The target is an alginate lyase domain-containing protein from Pararhizobium antarcticum.

Target sequence: MIAETATVIADLGSDPLVARDDRADIIAWLTEIGSDTIIYFETSAGPKTRRNNHRFWAGLALAQIGRFTNNDGFVDWAEETYNLGVCQIDENGMLPLELDRGGYARNYHVYALRPLLATQHVLEGLGRHPETHCPGAIDRLRTTTTMAIADDGFFERLTGLRQVALPDENTYVSALRLNRLFVF

Starting minibinder: MNEELKELLSIVYALYELIADIVDQIEMDADDDDPEDREENKELAAFFRKLARKAEKMIKKLMEKEQ

Predicted complex (target, then binder):
Amino acid sequence: MIAETATVIADLGSDPLVARDDRADIIAWLTEIGSDTIIYFETSAGPKTRRNNHRFWAGLALAQIGRFTNNDGFVDWAEETYNLGVCQIDENGMLPLELDRGGYARNYHVYALRPLLATQHVLEGLGRHPETHCPGAIDRLRTTTTMAIADDGFFERLTGLRQVALPDENTYVSALRLNRLFVF
Amino acid sequence: MNEELKELLSIVYALYELIADIVDQIEMDADDDDPEDREENKELAAFFRKLARKAEKMIKKLMEKEQ
């Protein structure tokens, strides 16, 4: 495998136009995905979707795409999304739009926390300082979410609804894989 | 396949799997009784399915160049 890989690299290394075309195709495709995502969330997405956990995952995707394609506009959008998200975290460390999910409130707080933390790390690696308007908010969400994972009754007492079981770690596998590929 | 192409293919495949997981999560939200939220989830899932089809096309294109 290693020897075969080295042979393939040597053969392709004599044709820089082929390698250059492939990279340009991927960058163009990623730019299209990033642009389409921004357009969807700013023009077509409903009022909850453009401000809840789905927006936060889009923000992470734009941070990673922007980092890879060297597109400051995409990174700016990701930073705007991060700040939009963390500034919704209330004094008790909760996200109101995720709390409104009733029996899924715990699940959606866990689901919302991960892209915010990942986006923060990507932005910091790019020399950004994303926690500007709402200092300490991300730590409050992390604390509350950790307590809710440890105490099955935490969100039941707050919502009056039994919480559905947390999904296993496989639910987050693709997000972790994406984060590892784009984070250095 | 060269190392740059392998890296690019890995990125595309990881994005495709992330999109697929997002669509699955949206579809698992079938317990939402609010008609407006249900319609928003349908539109969001359709958007991500469109992105997943674009990713499949890119994967096929890159695999054809492997030879």

All structures, and all judgments of whether binding rises, falls or holds, are computed rather than measured.

Q: Binder Leu8 rests against target Arg23, Ile26 and Phe68, Ala14 touches target Leu178, and Glu17 pairs with target Arg177. Is Leu8Met/Ala14Ile/Glu17Gln an upgrade over its parent, the starting design?

A: No, it is a predicted sideways move, and the parent stays. Met8 adds target Val18, Ile14 has no steady partner, and Gln17 trades the salt bridge for target Ile2. Gains and losses may cancel.

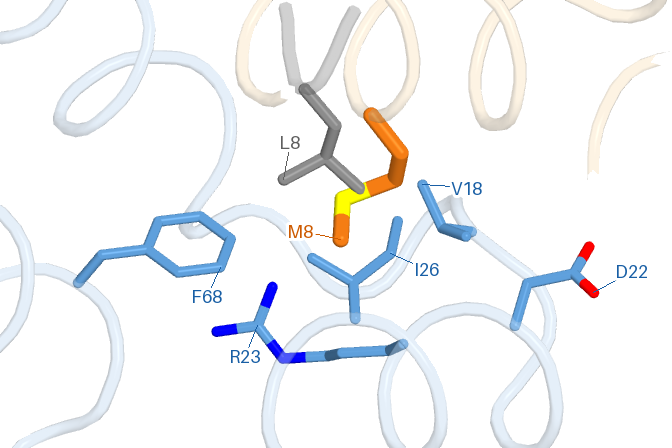
Leu8Met (old side chain gray, new orange) beside target Val18, Arg23, Ile26 and Phe68 (blue). Only one of the repeated predictions is pictured each time, with dashes for its possible hydrogen bonds; the discussion ignores those that don't recur across predictions.

Q: Binder Glu40 hydrogen-bonds to target Thr49, Glu43 grazes target Tyr40 and Ser44, Leu8 sits as before, and Glu7 is free. Does Glu7Asp/Leu8Met/Glu40Asp/Glu43Asn bind less or more avidly?

A: More avidly, by prediction, so it becomes the parent. The binder shifts, Met8 meets target Val18, Asp22 and Ile26, and Asp40 bonds to both target Thr49 and the Gly46 backbone. The shorter acid may suit that loop, though no swap is isolated.

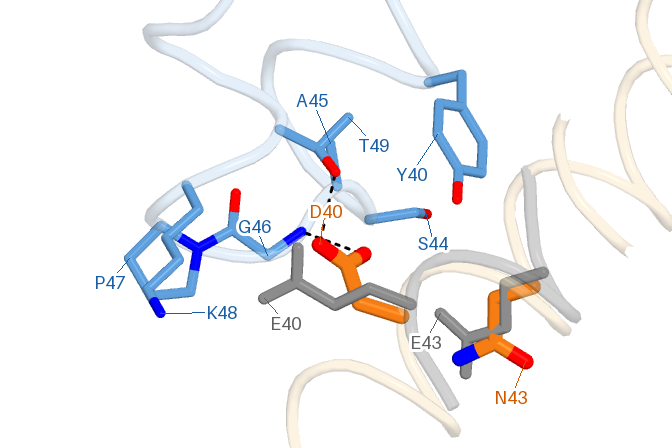
Glu40Asp/Glu43Asn near target Tyr40, Gly46 and Thr49.

Q: Binder Ile26 and Lys50 only brush target His54 and Asp36, respectively. True or false: Ile26Tyr/Lys50Asn binds less tightly than the parent.

A: True, predicted binding weakens. Tyr26 hydrogen-bonds to target His54, Asn50 loses touch, and the binder moves. Accommodating the ring may cost more than its bond returns.

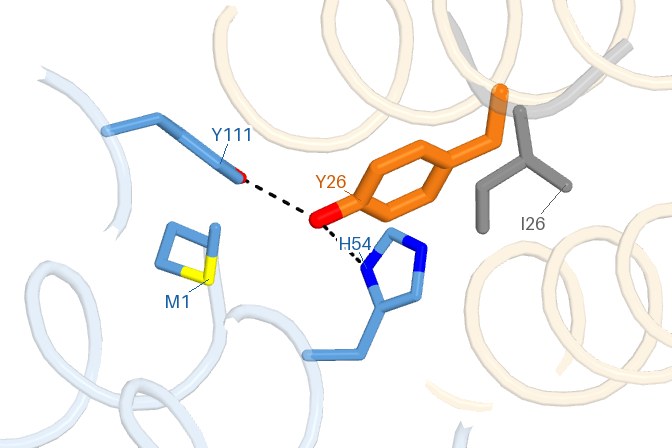
Ile26Tyr with target His54 and Tyr111.

Q: Binder Ile11 touches target Ile9 and Leu12, while Ile22 touches target Met1 and Ile2. What verdict would you give Ile11Asn/Ile22Met?

A: Favourable; modelled binding goes up, and both swaps are kept. Asn11 now lies against target Phe68 and Met22 against target Trp57, while binder Phe48 gains target Phe41. Moving toward these aromatics may seat the binder better.

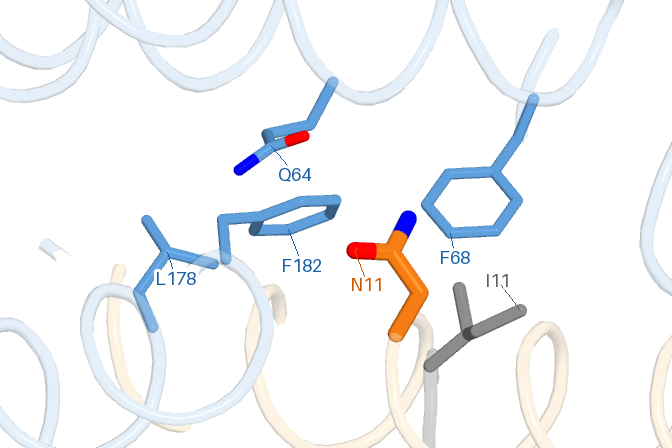
Ile11Asn near target Gln64 and Phe68, with the old binder laid onto the new pose.

Q: Binder Leu9 touches target Ile26, Tyr13 target Ala6 and Ile9, and Leu62 target Asp22; Asp21 grazes target Ala175. What follows from Leu9Tyr/Tyr13Asp/Asp21Ala/Leu62Ile?

A: Decline, the prediction says. Asp13 pairs with target Arg180, but Tyr9 finds no steady partner. The salt bridge perhaps fails to repay the lost nonpolar packing.

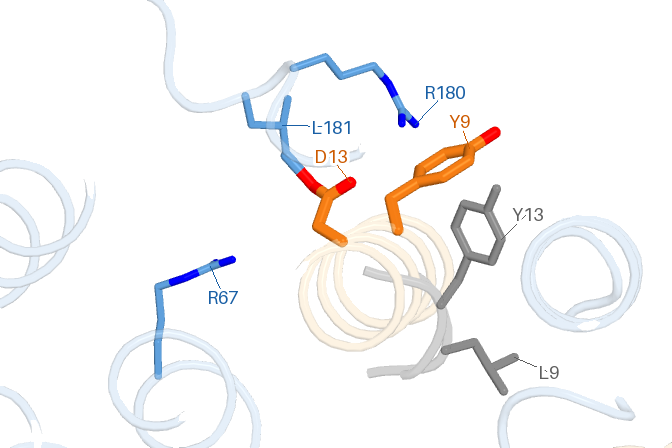
Leu9Tyr/Tyr13Asp near target Arg67 and Arg180, with the old binder laid onto the new pose.

Q: Binder Leu18 rests on target Trp57, Asp29 bonds to target Tyr108, and Lys54 pairs with target Glu32 and Asp36. Is Leu18Ile/Asp29Glu/Lys54Arg an upgrade?

A: No, computed binding moves sideways, so the parent stands. Ile18 turns to target Leu60, Ala61 and Phe182, Glu29 reaches target His54 and Arg101, and Arg54 keeps the salt bridges. Each swap preserves its chemical class, which may explain the tie.

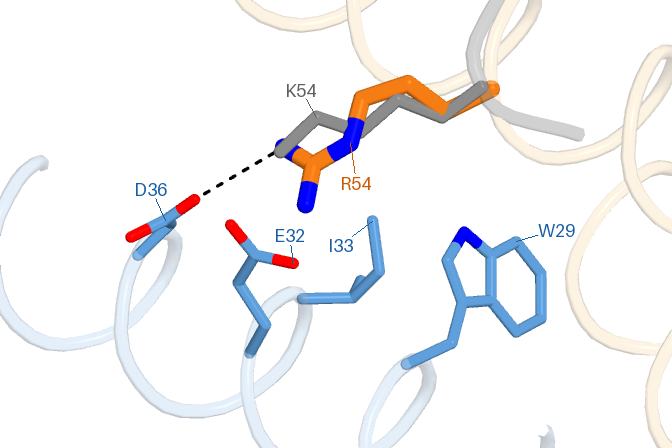
Lys54Arg with target Glu32, Ile33 and Asp36.

Q: Binder Glu17 skims target Ala6, Phe48 meets target Phe41, and Met63 meets target Val8. Does Glu17Ser/Phe48Tyr/Met63Ile bind less or more avidly?

A: About equally, as modelled, and it is set aside. Ser17 is free, Ile63 keeps its partner, and Tyr48 only grazes target Phe41. New contacts elsewhere, including binder Asp34 with target Lys48, may compensate.

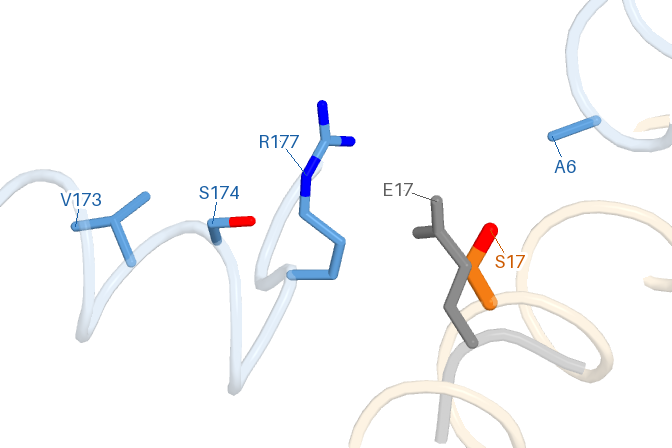
Glu17Ser with target Ala6, Ser174 and Arg177.

Q: Binder Asn41 brushes target Thr49 and His54; Ala55 and Met58 share target Trp29, with Met58 also on target Asp25. True or false: Asn41Met/Ala55Ile/Met58Ile binds less tightly.

A: False; it is predicted to bind more tightly and becomes the parent. Met41 settles on target His54, Ile55 on target Ile33, and Ile58 on target Ile26 and Trp29. Together they probably give the binder's second helix a better-fitting hydrophobic face.

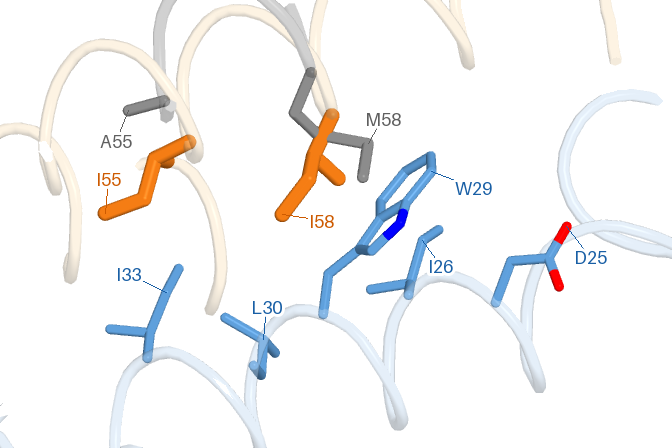
Ala55Ile/Met58Ile with target Ile26, Trp29 and Ile33.

Q: Binder Leu9 touches target Ile9, Asp37 pairs with target Lys48, and Leu62 touches target Ile26. What is your verdict on Leu9Arg/Asp37Asn/Leu62Val?

A: Unfavourable; expected binding goes down. Arg9 bonds to the target backbone at Leu12 and Asp15, and Val62 moves to target Leu12. Neutral Asn37 gives up the salt bridge, plausibly part of the cost.

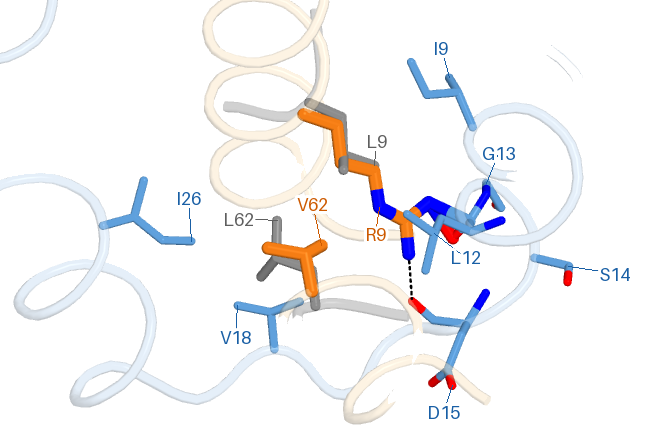
Leu9Arg/Leu62Val with target Leu12, Asp15 and Ile26.

Q: Binder Glu4 pairs with target Arg23, while Asn11 and Gln25 hydrogen-bond to target Arg67 and Tyr108, respectively. Which word describes the effect of Glu4Asp/Asn11Asp/Gln25Tyr?

A: Decline, in predicted binding. Asp11 gains a salt bridge to target Arg67, but Asp4 seems too short to hold its partner. Tyr25 lies against target Tyr111 and Tyr172, forfeiting glutamine's hydrogen bond.

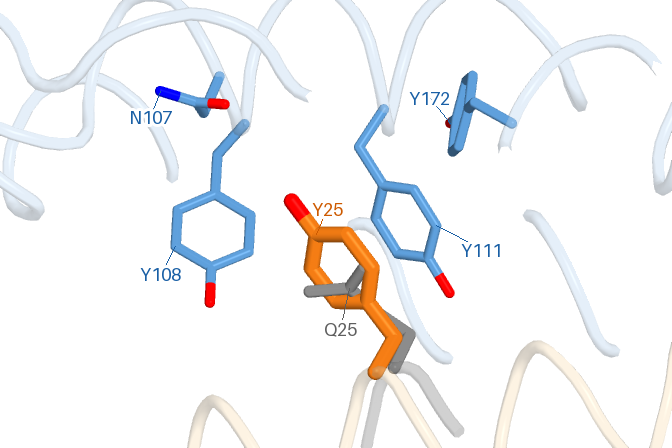
Gln25Tyr among target Tyr108, Tyr111 and Tyr172.

Q: Binder Tyr13 touches target Thr5, and Leu51 target Ile33; Glu17 and Asp31 skim target Ile2 and Tyr104. Is Tyr13Ile/Glu17Arg/Asp31Ile/Leu51Trp an upgrade?

A: No, it is a large predicted downgrade. Of the new residues, only Trp51 holds the target, at Ile2 and Ile33. Its bulk may displace the second helix, since binder Lys54, Lys61 and Lys65 all lose packing.

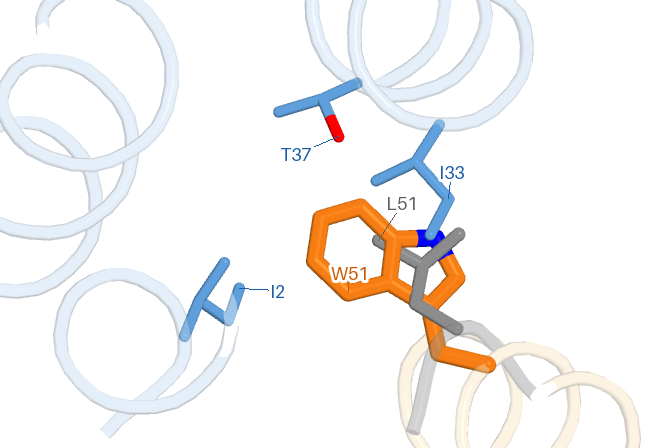
Leu51Trp with target Ile2, Ile33 and Thr37.

Q: Binder Leu18 nestles among target Trp57, Leu60 and Ala61, with Tyr13 still on target Thr5. Does Tyr13Leu/Leu18Ala bind less or more avidly?

A: Less avidly, by computation. Leu13 is unengaged, Ala18 moves to target Ser174, and binder Asn11 and Leu15 lose contacts. Alanine is probably too small to anchor the helix in that hydrophobic patch.

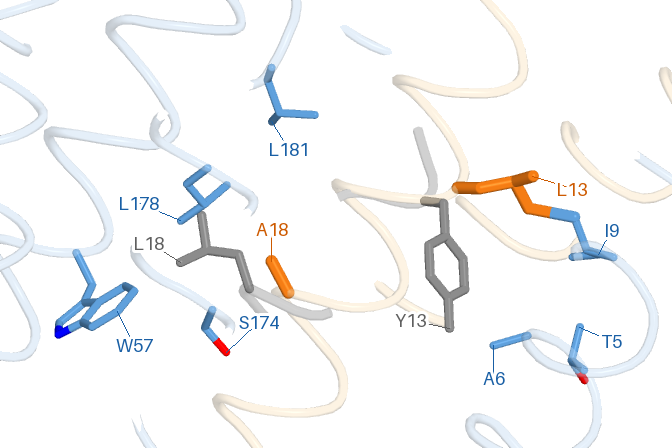
Tyr13Leu/Leu18Ala with target Thr5, Trp57 and Ser174.

Q: Binder Leu18 occupies that same patch, Asp29 engages target His54, Arg101 and Tyr108, and Leu62 touches target Ile26. True or false: Leu18Ile/Asp29Glu/Leu62Ile binds less tightly.

A: True, as modelled. Ile62 keeps its partner, but Ile18 exchanges target Ala61 for Leu178 and Phe182, and Glu29 loses target Arg101. Those two swaps appeared in an earlier tie, so their effect may depend on the parent or their companions.

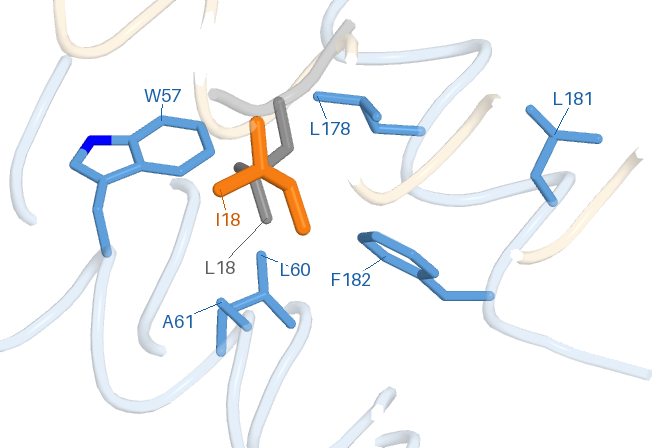
Leu18Ile with target Trp57, Leu60, Ala61 and Phe182.

Q: Binder Met1 touches target Gly13, Asp37 pairs with target Lys48, and Phe47 covers target Asp36, Thr37 and Tyr40. What verdict does Met1Phe/Asp37Ser/Phe47Ile earn?

A: Strongly unfavourable; predicted binding drops sharply. No reliable arrangement emerges, so the new contacts are unknown. Removing both a charge and a broad ring may undermine the second helix's hold.

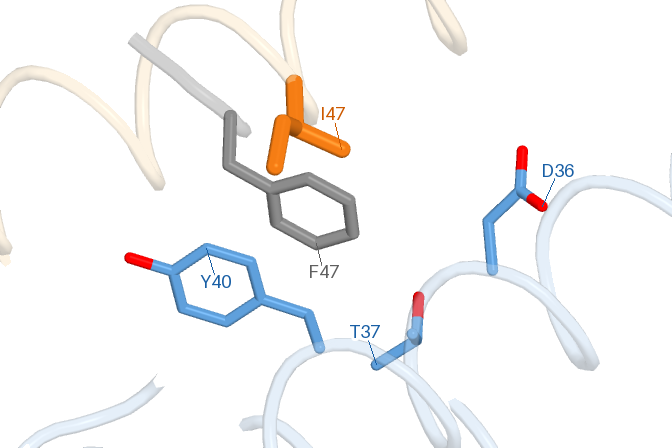
Phe47Ile near target Asp36, Thr37 and Tyr40, with the variant laid onto the parent's pose.

Q: Binder Met63 touches target Val8, Ile9 and Leu12, and Leu18 remains by target Trp57. What does Leu18Tyr/Met63Arg bring?

A: Decline, predicted to be steep. Tyr18 keeps target Trp57 but leaves Leu60 and Ala61 for Arg114, Arg63 has no steady partner, and binder Glu4 and Met8 lose contacts. Both larger, more polar residues seem poorly matched to nonpolar sites.

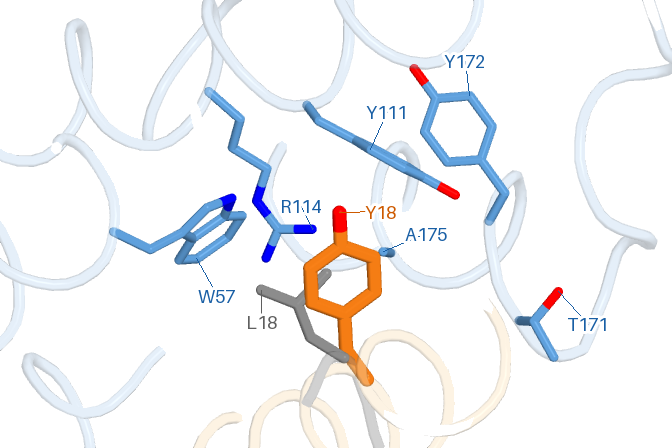
Leu18Tyr near target Trp57 and Arg114, with the old binder laid onto the new pose.

Q: Binder Leu44 sits among target Tyr40, Phe41, Thr49 and His54. Met22 touches target Trp57, Ile58 target Ile26 and Trp29, and Lys65 target Val18. Is Met22Trp/Leu44Tyr/Ile58Lys/Lys65Met an upgrade?

A: No, it is a severe computed downgrade, with a placement too uncertain to read. Bigger rings may crowd their sites, and Lys58 would bring charge to a hydrophobic surface.

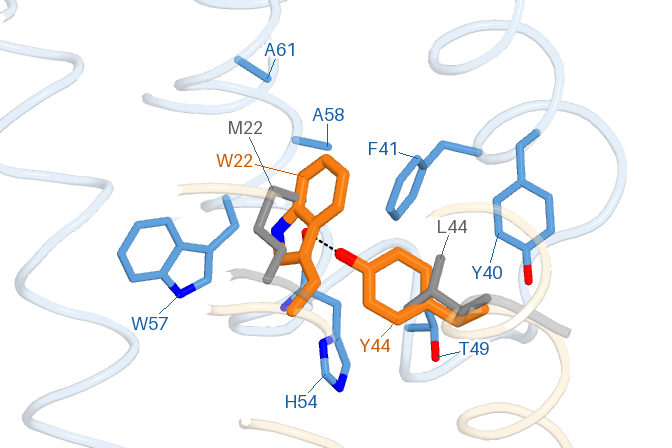
Met22Trp/Leu44Tyr with target Tyr40, Phe41, His54 and Trp57.

Q: Binder Asp29 engages target His54, Arg101 and Tyr108, Asp32 grazes that arginine, and Lys65 touches target Val18. Does Asp29Glu/Asp32Asn/Lys65Leu bind less or more avidly?

A: More avidly, by prediction, and the swaps are kept. Glu29 bonds to target His54 and Tyr108, Asn32 bonds to target Tyr104, and Leu65 touches target Asp22. Binder Asp33 takes over the salt bridge to target Arg101, which may explain why Glu29 fits this combination.

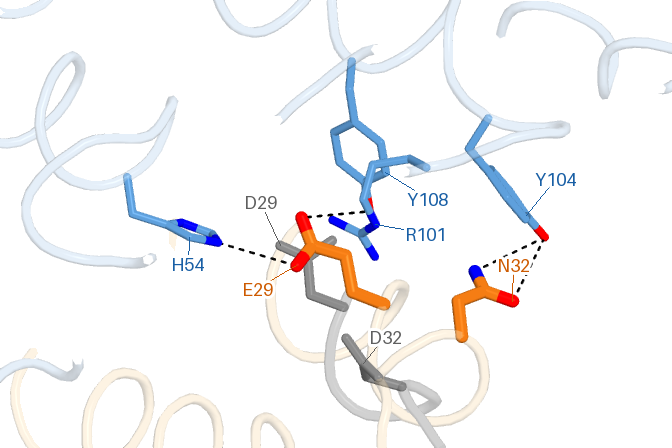
Asp29Glu/Asp32Asn with target His54, Arg101, Tyr104 and Tyr108.

This variant is the best overall, confidently placed and predicted to bind far better than the start: MNEELKDMLSNVYALYELIADMVDQIEMEADNDDPEDREDMKNLAAFFRKLARKIEKIIKKLMELEQ

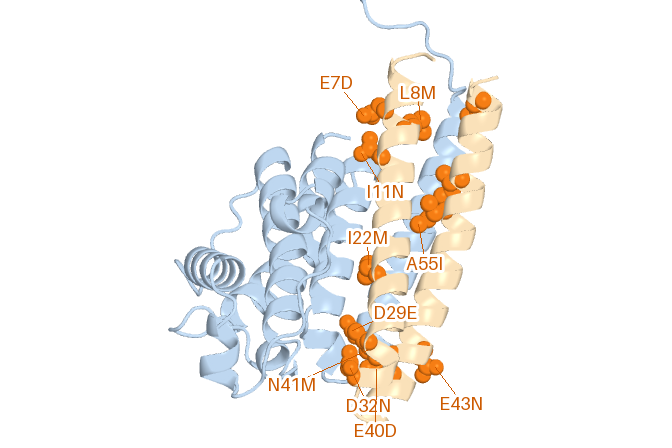
The final complex, with the target pale blue, the binder pale orange and side chains that differ from the start as orange spheres.

What does this target want? Since swaps come in groups, each preference is an inference. The predictions favor a closely fitted hydrophobic core. On the first helix, binder Met8 covers target Val18, Ile26 and Phe68, while Leu18 and Met22 share target Trp57. On the second, binder Met41, Leu44, Phe47 and Phe48 cover the target's Tyr40, Phe41 and His54 region, and binder Leu51, Ile58 and Leu62 follow target Ile33, Trp29 and Ile26.

Around that core, they favor acids at binder positions 4, 33 and 37 for target Arg23, Arg101 and Lys48, and a base at 54 for target Glu32 and Asp36. Hydrogen-bonding side chains at binder 11, 29, 32 and 40 suit target Arg67, Tyr108, Tyr104 and Thr49, respectively.

The predictions disfavor variants that shrink or enlarge binder Leu18, put large rings at 26, 44 or 51, place charge against nonpolar patches, or neutralize Asp37.